Engineer: The target is a LUD domain-containing protein from Desulfurella: MIEKLKESAKINKIDIVETESIDFLEKHNLDVTKEYDCKNDVGFVKALCVSANSAQTIIDIDKKEKLDKIMKTQDLYIVFHASDIKENLIDAYKFAKQKKESAYYIFVSQESKTADIEKTLVSGVQGPKRVVFVCVK

The starting design is an 88-residue minibinder: PVIVEDFTNDLPLVVRTEVELDDDGIVTATRTYADGTTETVTEPSDADSPLEAAGPYIQELIDLTKNEEYAEENGIAEGMAPLKITEQ

The predicted pose of the binder on its target:
């Protein structure tokens, strides 16, 4: 599944990295034992799963506050385990629902953007400027 | 039927899609916009269940958030779709 996800991520221009752990996030004073943490301009969230053929992560959102914190980050790391890669969107949704029932799910397929400081954003919240998918082996 | 509801951060924009799959394998998808207008599409489908039949319509809602102009006009985060999916 990881090879299929890497192919679709490349096609959809989504940054993805593989790692053994997310301990590197501790350098940003983030508590990696939590399901999500956001400090200053950097944050992470642990996703329930990812759809390999569409490069889409699924995140449980039970409270507006979690969504608001994620949307205010500049650099967002979306973390998932290689074992939570599912073939397609519907299989991923079924798995997410079984893993954790939630009022809402956020489906993330944000294209990577690297030069956000040089572009003037319109007023209002547009979410993170950079999203990176982090696959933990 | 499968009901998909799209929610935004700060604007009262709700896009609701209801998907039904009948015994003849025909999908009926009805989309309701924030202004109350609706669109209905019918088409054949190979899906084994209403949820599988809803897949393309769920993907369509997600794809709309990837359009920079649409996301900006509706006050939504680009490429991030907060959805509620109800199976009846």
């Amino acid at each position: 599944m990881i090879e299929k996800l890497k192919e679709s991520a490349k096609i959809n221009k989504i940054d993805i990295v593989e790692t053994e752990s997310i301990d590197f996030l501790e350098k940003h004073n983030l508590d990696v034992t939590k399901e999500y943490d956001c400090k200053n301009d950097v944050g992470f969230v642990k996703a329930l799963c990812v759809s390999a053929n569409s490069a889409q992560t699924i995140i449980d959102i039970d409270k507006k506050e979690k969504l608001d914190k994620i949307m205010k980050t500049q650099d967002l790391y979306i973390v998932f385990h290689a074992s939570d890669i599912k073939e397609n969107l519907i299989d991923a949704y079924k798995f997410a629902k079984q893993k954790k029932e939630s009022a809402y799910y956020i489906f993330v397929s944000q294209e990577s953007k690297t030069a956000d400081i040089e572009k003037t954003l319109v007023s209002g919240v547009q979410g993170p400027k950079r999203v990176v998918f982090v696959c933990v082996k | 039927p499968v009901i998909v509801e799209d929610f935004t951060n700060d604007l009262p924009l709700v896009v609701r899609t209801e998907v039904e799959l009948d015994d003849d394998g025909i999908v009926t998808a009805t989309r309701t916009y924030a202004d109350g207008t609706t669109e209905t599409v019918t088409e054949p489908s190979d899906a084994d269940s209403p949820l599988e039949a809803a897949g393309p319509y769920i993907q369509e809602l997600i794809d709309l958030t990837k359009n920079e102009e649409y996301a900006e006009e509706n006050g939504i985060a680009e490429g991030m779709a907060p959805l509620k999916i109800t199976e009846q």

How does it sit?

Analyst: Binder G79, A81 and L83 pair backbone to backbone with target S109, F107 and Y105. Alongside, binder M80 nestles among target M71, I106, V108 and P128, while the binder's first helix covers target L89 and I90. All structures and outcomes here are computed predictions, not measurements.

Engineer: Does mutating the binder from F to R at position 7, E to Y at 52 and I to S at 62 hurt or help binding?

Analyst: It hurts badly, with no reliable complex predicted. Originally, F7 touches target Y104, E52 forms a salt bridge with target K94, and I62 rests against target Q56, L89 and F107. Losing hydrophobic cover may matter, but the mutations cannot be separated.

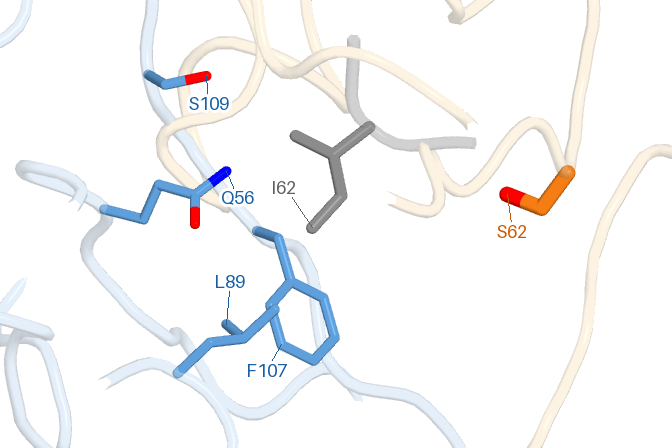
I to S at 62, overlaid on the earlier pose, with the old side chain gray, the new orange, and target Q56, L89 and F107 blue. The close-ups each come from a single predicted structure, whose polar contacts are dashed; the discussion ignores those that don't recur across predictions.

Engineer: Do M to R at position 80 and E to D at 87 leave binding intact?

Analyst: No, predicted binding is severely impaired, and the binder's placement is uncertain. Arginine would bring charge into M80's nonpolar pocket, and shorter aspartate might miss E87's salt bridge with target K97.

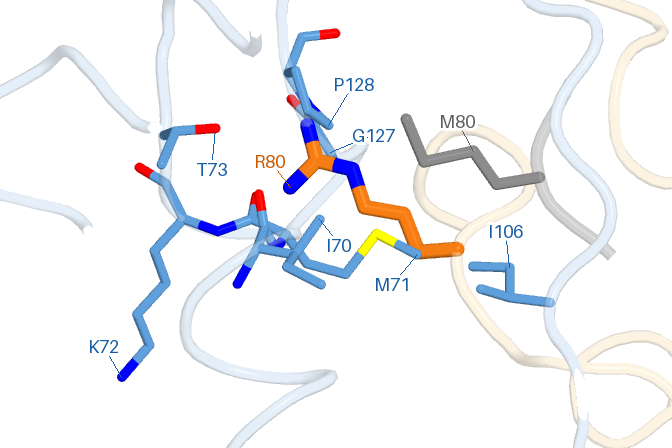
M to R at 80, overlaid on the earlier pose near target M71, I106 and P128.

Engineer: Should P to D at position 82 with I to T at 85 keep, gain or lose binding?

Analyst: It is likely to lose a great deal, and no dependable pose emerges. P82 only grazes target Y105 and I106, whereas I85 lies against target Y93 and F107. Polar replacements probably suit this hydrophobic surface poorly.

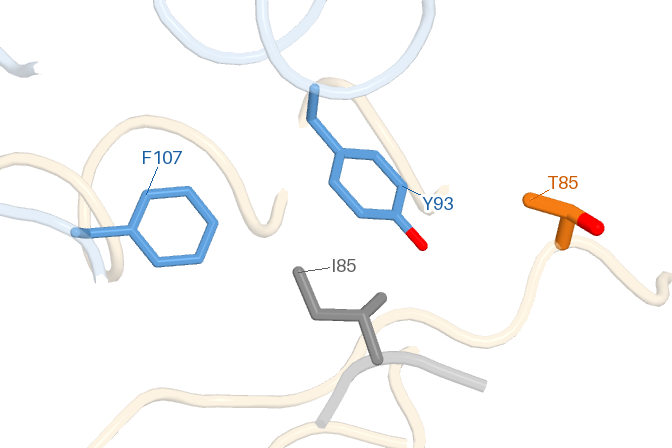
I to T at 85, overlaid on the earlier pose near target Y93 and F107.

Engineer: With G to S at position 79 and A to Q at 81, would the complex be more or less stable?

Analyst: Less stable, as modelled. Both keep their backbone pairing, and serine adds a hydrogen bond to target E111's backbone. However, binder I58 leaves target L89 and binder E78 loses its salt bridge with target K113, suggesting that the larger residues shift the fit.

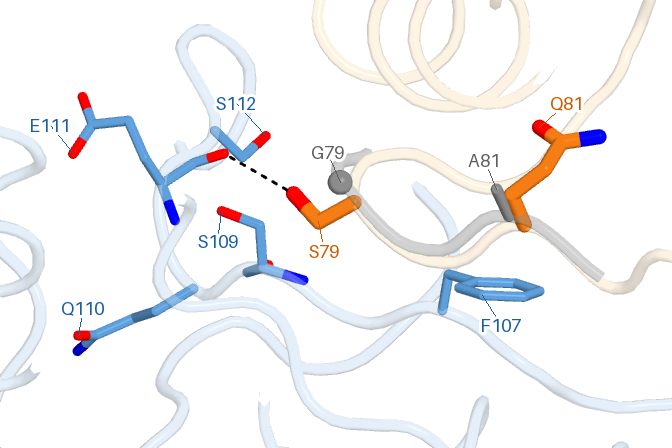
G to S at 79 and A to Q at 81, near target F107, S109 and E111.

Engineer: Do F to E at position 7, G to A at 79 and I to A at 85 hurt or help?

Analyst: They hurt predicted binding greatly, leaving no trustworthy arrangement. Plausibly, F7's packing against target Y104 and I85's against target Y93 and F107 are missed, though alanine could also crowd the pairing with target S109.

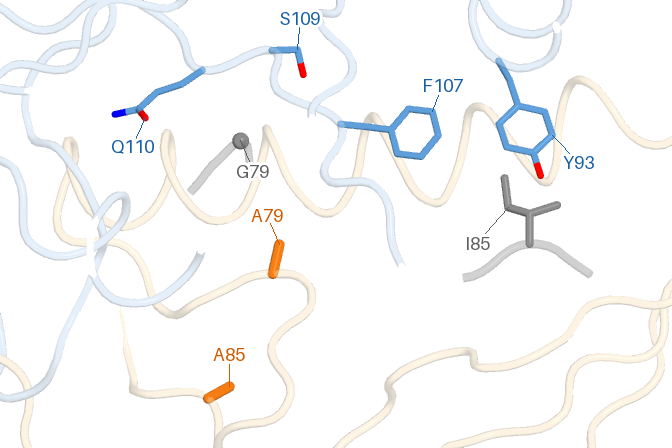
G to A at 79 and I to A at 85, overlaid on the earlier pose near target Y93, F107 and S109.

Engineer: Does binding survive Q to F at position 59 and E to K at 78?

Analyst: It is predicted to weaken. Phenylalanine meets target Q56, which glutamine only brushes, but lysine trades the salt bridge with target K113 for contact with target E111. Binder I58 also loses target L89.

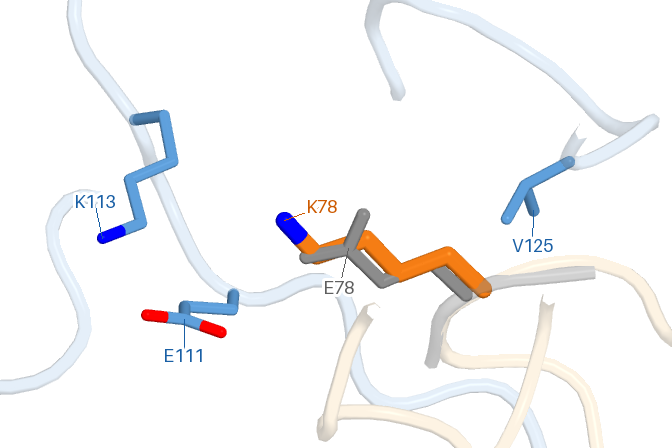
E to K at 78, near target E111 and K113.

Engineer: Is the variant with T to L at position 17 and K to E at 66 expected to keep, gain or lose binding?

Analyst: Likely to lose it. Position 17 has no lasting target contact either way. Glutamate hydrogen-bonds to target S109 and Q110, where lysine merely skims the surface, so the contacts don't explain the decline.

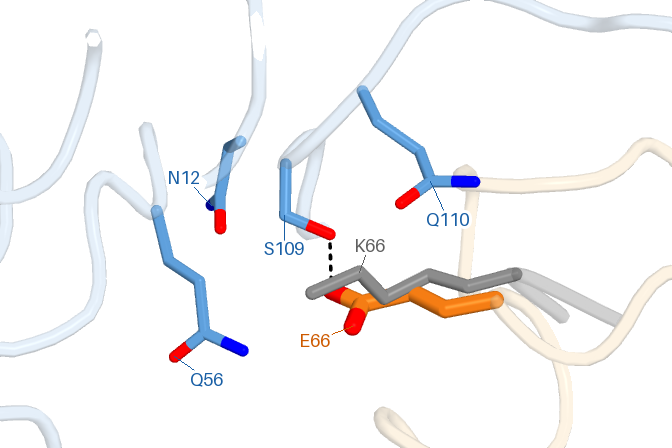
K to E at 66, near target S109 and Q110.

Engineer: Would K to R at position 66 and M to R at 80 make the complex more or less stable?

Analyst: Far less stable in the prediction, with no settled pose. K66 has little contact to lose, so suspicion falls on again charging M80's hydrophobic pocket, although that mutation is not isolated.

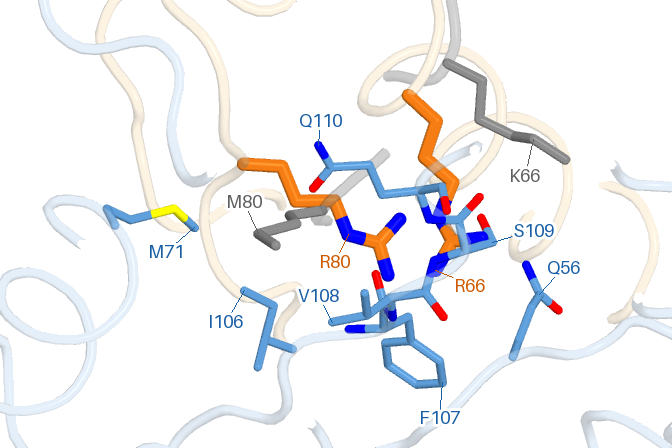
M to R at 80 and K to R at 66, overlaid on the earlier pose near target M71, I106 and S109.

Engineer: Say whether L to R at position 51, Q to D at 59 and A to M at 81 hurt or help.

Analyst: They hurt sharply, and no convincing complex is predicted. L51 sits against target I90, Y93 and K94, where arginine would face nonpolar groups and a like charge. Extra bulk at 81 might also disturb pairing with target F107.

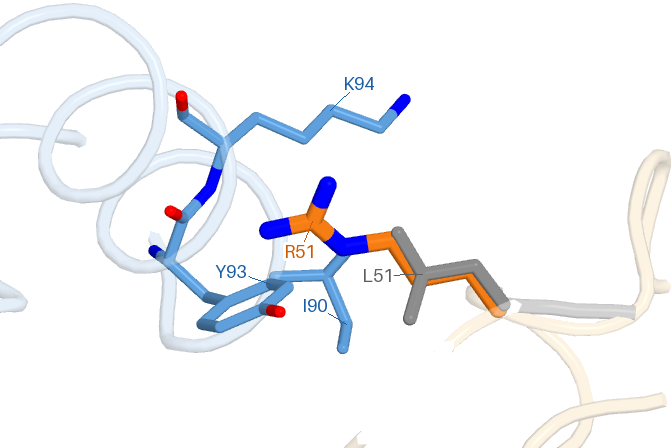
L to R at 51, overlaid on the earlier pose near target I90, Y93 and K94.

Engineer: Do E to A at position 72 and E to R at 78 leave binding intact?

Analyst: Yes, and predicted binding improves, making this the current lead. Alanine gives up contact with target V122, and arginine exchanges the salt bridge with target K113 for packing against target Q110. Removing negative charge near target E111 and D116 might help, but the earlier variant with lysine at 78 fares worse, so charge alone is a doubtful explanation.

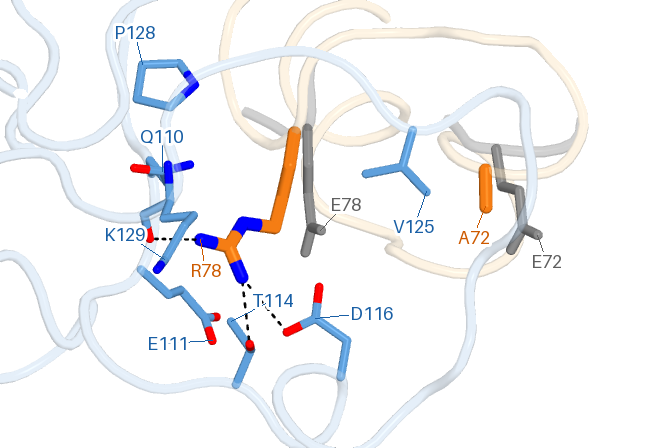
E to R at 78 and E to A at 72, near target Q110, E111 and V125.

Engineer: On that lead, should E to D at position 69 and P to I at 82 keep, gain or lose binding?

Analyst: Likely to gain, and both are carried forward. Position 69 loses only a glancing touch with target K119. Isoleucine reaches target L67, unlike proline, and generally suits strands better, making it the likelier contributor.

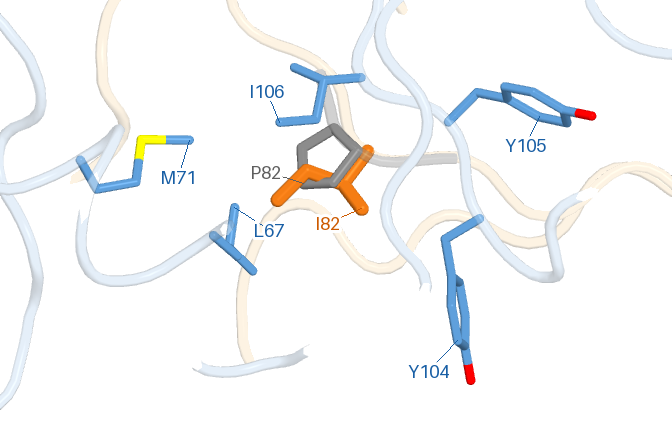
P to I at 82, near target L67 and Y104.

Engineer: With M to E at position 80, I to M at 82 and L to M at 83, is the complex more or less stable?

Analyst: Much less stable by prediction, with no clear docking. Glutamate would bury charge where M80 meets target M71, V108 and P128. The methionines may also fit target L67 and F107 less well than I82 and L83 do.

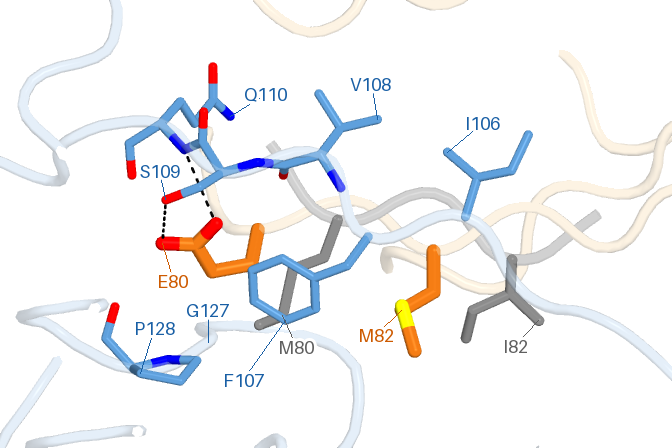
M to E at 80 and I to M at 82, near target I106, V108 and P128.

Engineer: Do T to N at position 8, P to E at 12 and E to K at 73 hurt or help?

Analyst: They help predicted binding and join the current lead. None holds a target contact before or after. Nearby, however, binder N9 now meets target M71, and binder L11 meets target K64 and L67. The loop may be rearranging, outweighing the contacts that binder Q59 and K84 lose.

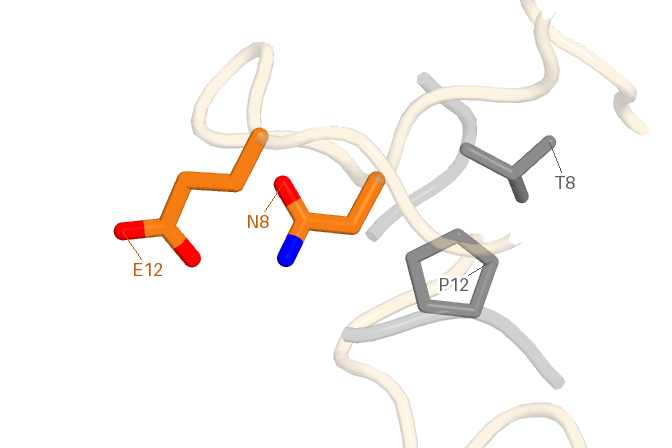
T to N at 8 and P to E at 12, with no target residue close enough to draw.

Engineer: Do K to R at position 66 and E to D at 68 leave binding intact?

Analyst: Yes, essentially untouched in the prediction, so the current lead stays. Arginine replaces packing against target S109 with hydrogen bonds to the target backbone at N12 and S109. Aspartate loses the salt bridge with target K113 and the hydrogen bond to target V122. Gains and losses may cancel.

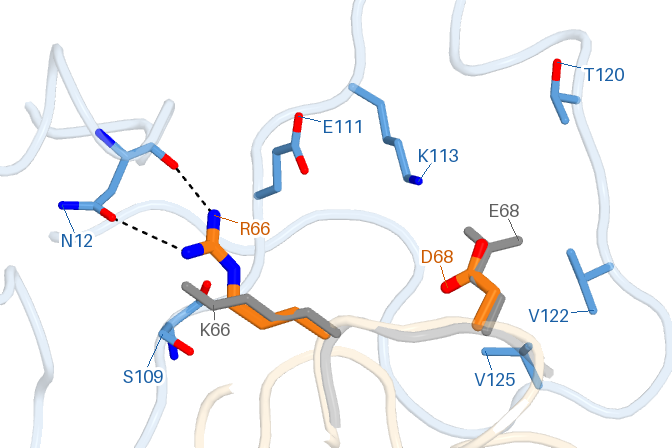
E to D at 68 and K to R at 66, near target N12, S109, K113 and V122.

Engineer: Would you expect A to F at position 72 and A to L at 77 to keep, gain or lose binding?

Analyst: Likely to lose it. Leucine retains contact with target M71, but phenylalanine meets target S123 instead of G124 and V125, and binder E68 lets go of target V122. Added bulk may displace that target loop.

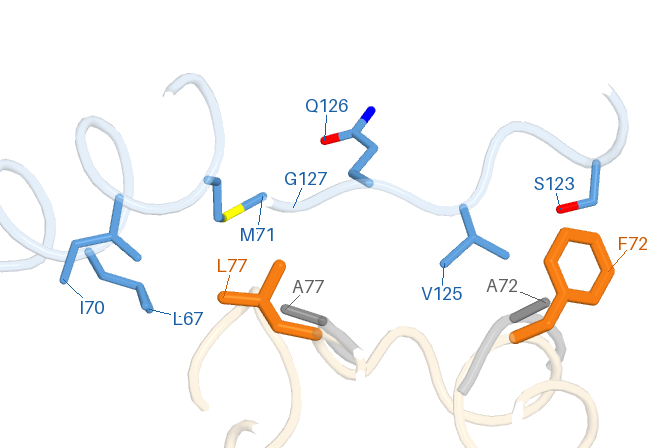
A to L at 77 and A to F at 72, near target M71, S123 and V125.

Engineer: Would K to L at position 84 and I to P at 85 raise or lower the complex's stability?

Analyst: Modelled stability falls steeply, with no credible pose. K84 hardly engages, but I85 both touches target Y93 and hydrogen-bonds to it through its own backbone. Proline lacks an amide hydrogen and could distort this strand.

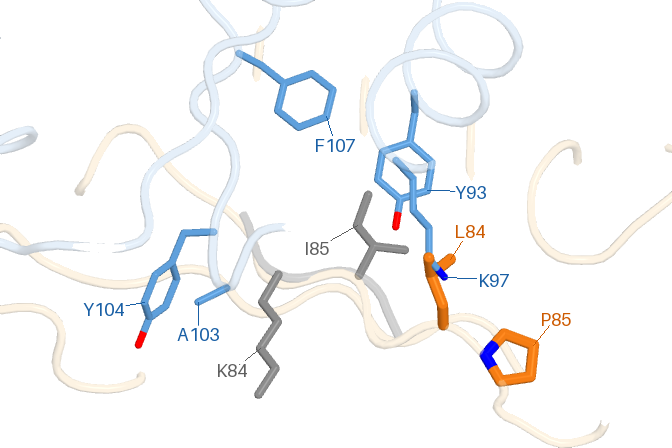
K to L at 84 and I to P at 85, overlaid on the earlier pose near target Y93 and Y104.

Engineer: Do F to Y at position 7, I to Y at 82 and K to V at 84 hurt or help?

Analyst: They hurt predicted binding greatly. Valine gains packing against target A103 and Y104, and Y82 reaches target I61. Yet position 7 nearly leaves target Y104, and binder residues 11 and 82 both lose target L67. Perhaps the tyrosines crowd this hydrophobic cluster.

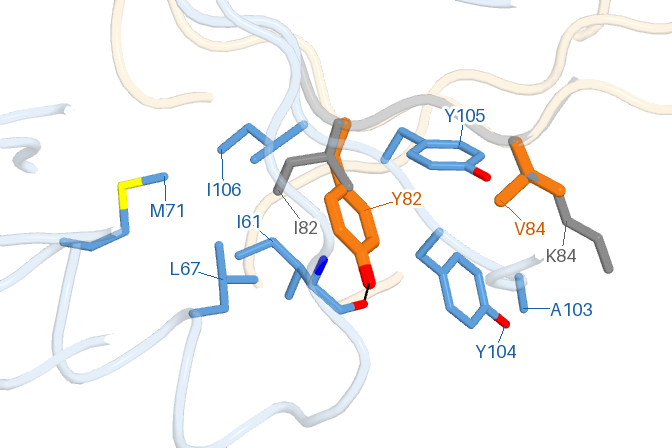
I to Y at 82 and K to V at 84, near target I61, L67 and Y104.

Engineer: Which design is best overall?

Analyst: The current lead, carrying N8, E12, D69, A72, K73, R78 and I82, is predicted to bind far better than the start, with a confidently modelled interface: PVIVEDFNNDLELVVRTEVELDDDGIVTATRTYADGTTETVTEPSDADSPLEAAGPYIQELIDLTKNEDYAAKNGIARGMAILKITEQ

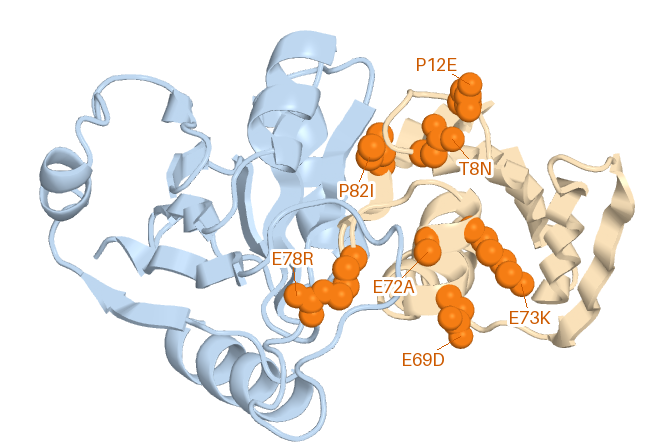
The final complex, with the target pale blue, the binder pale orange and side chains differing from the start as orange spheres.

Engineer: What does this target want from a binder?

Analyst: The predictions favor backbone pairing through binder positions 79, 81 and 83, with small residues at 79 and 81 and hydrophobic ones at 80, 82, 83 and 85. Nonpolar F7, L11, L51 and I62 flank that strand, while E52, E68 and E87 pair with target lysines. They also favor alanine at 72 and 77 alongside arginine at 78.

Because the mutations come in groups, these preferences are inferences. The predictions argue most consistently against charge at 80 and against small, polar or proline replacements at 85, and they caution against added bulk that gains one contact while dislodging others.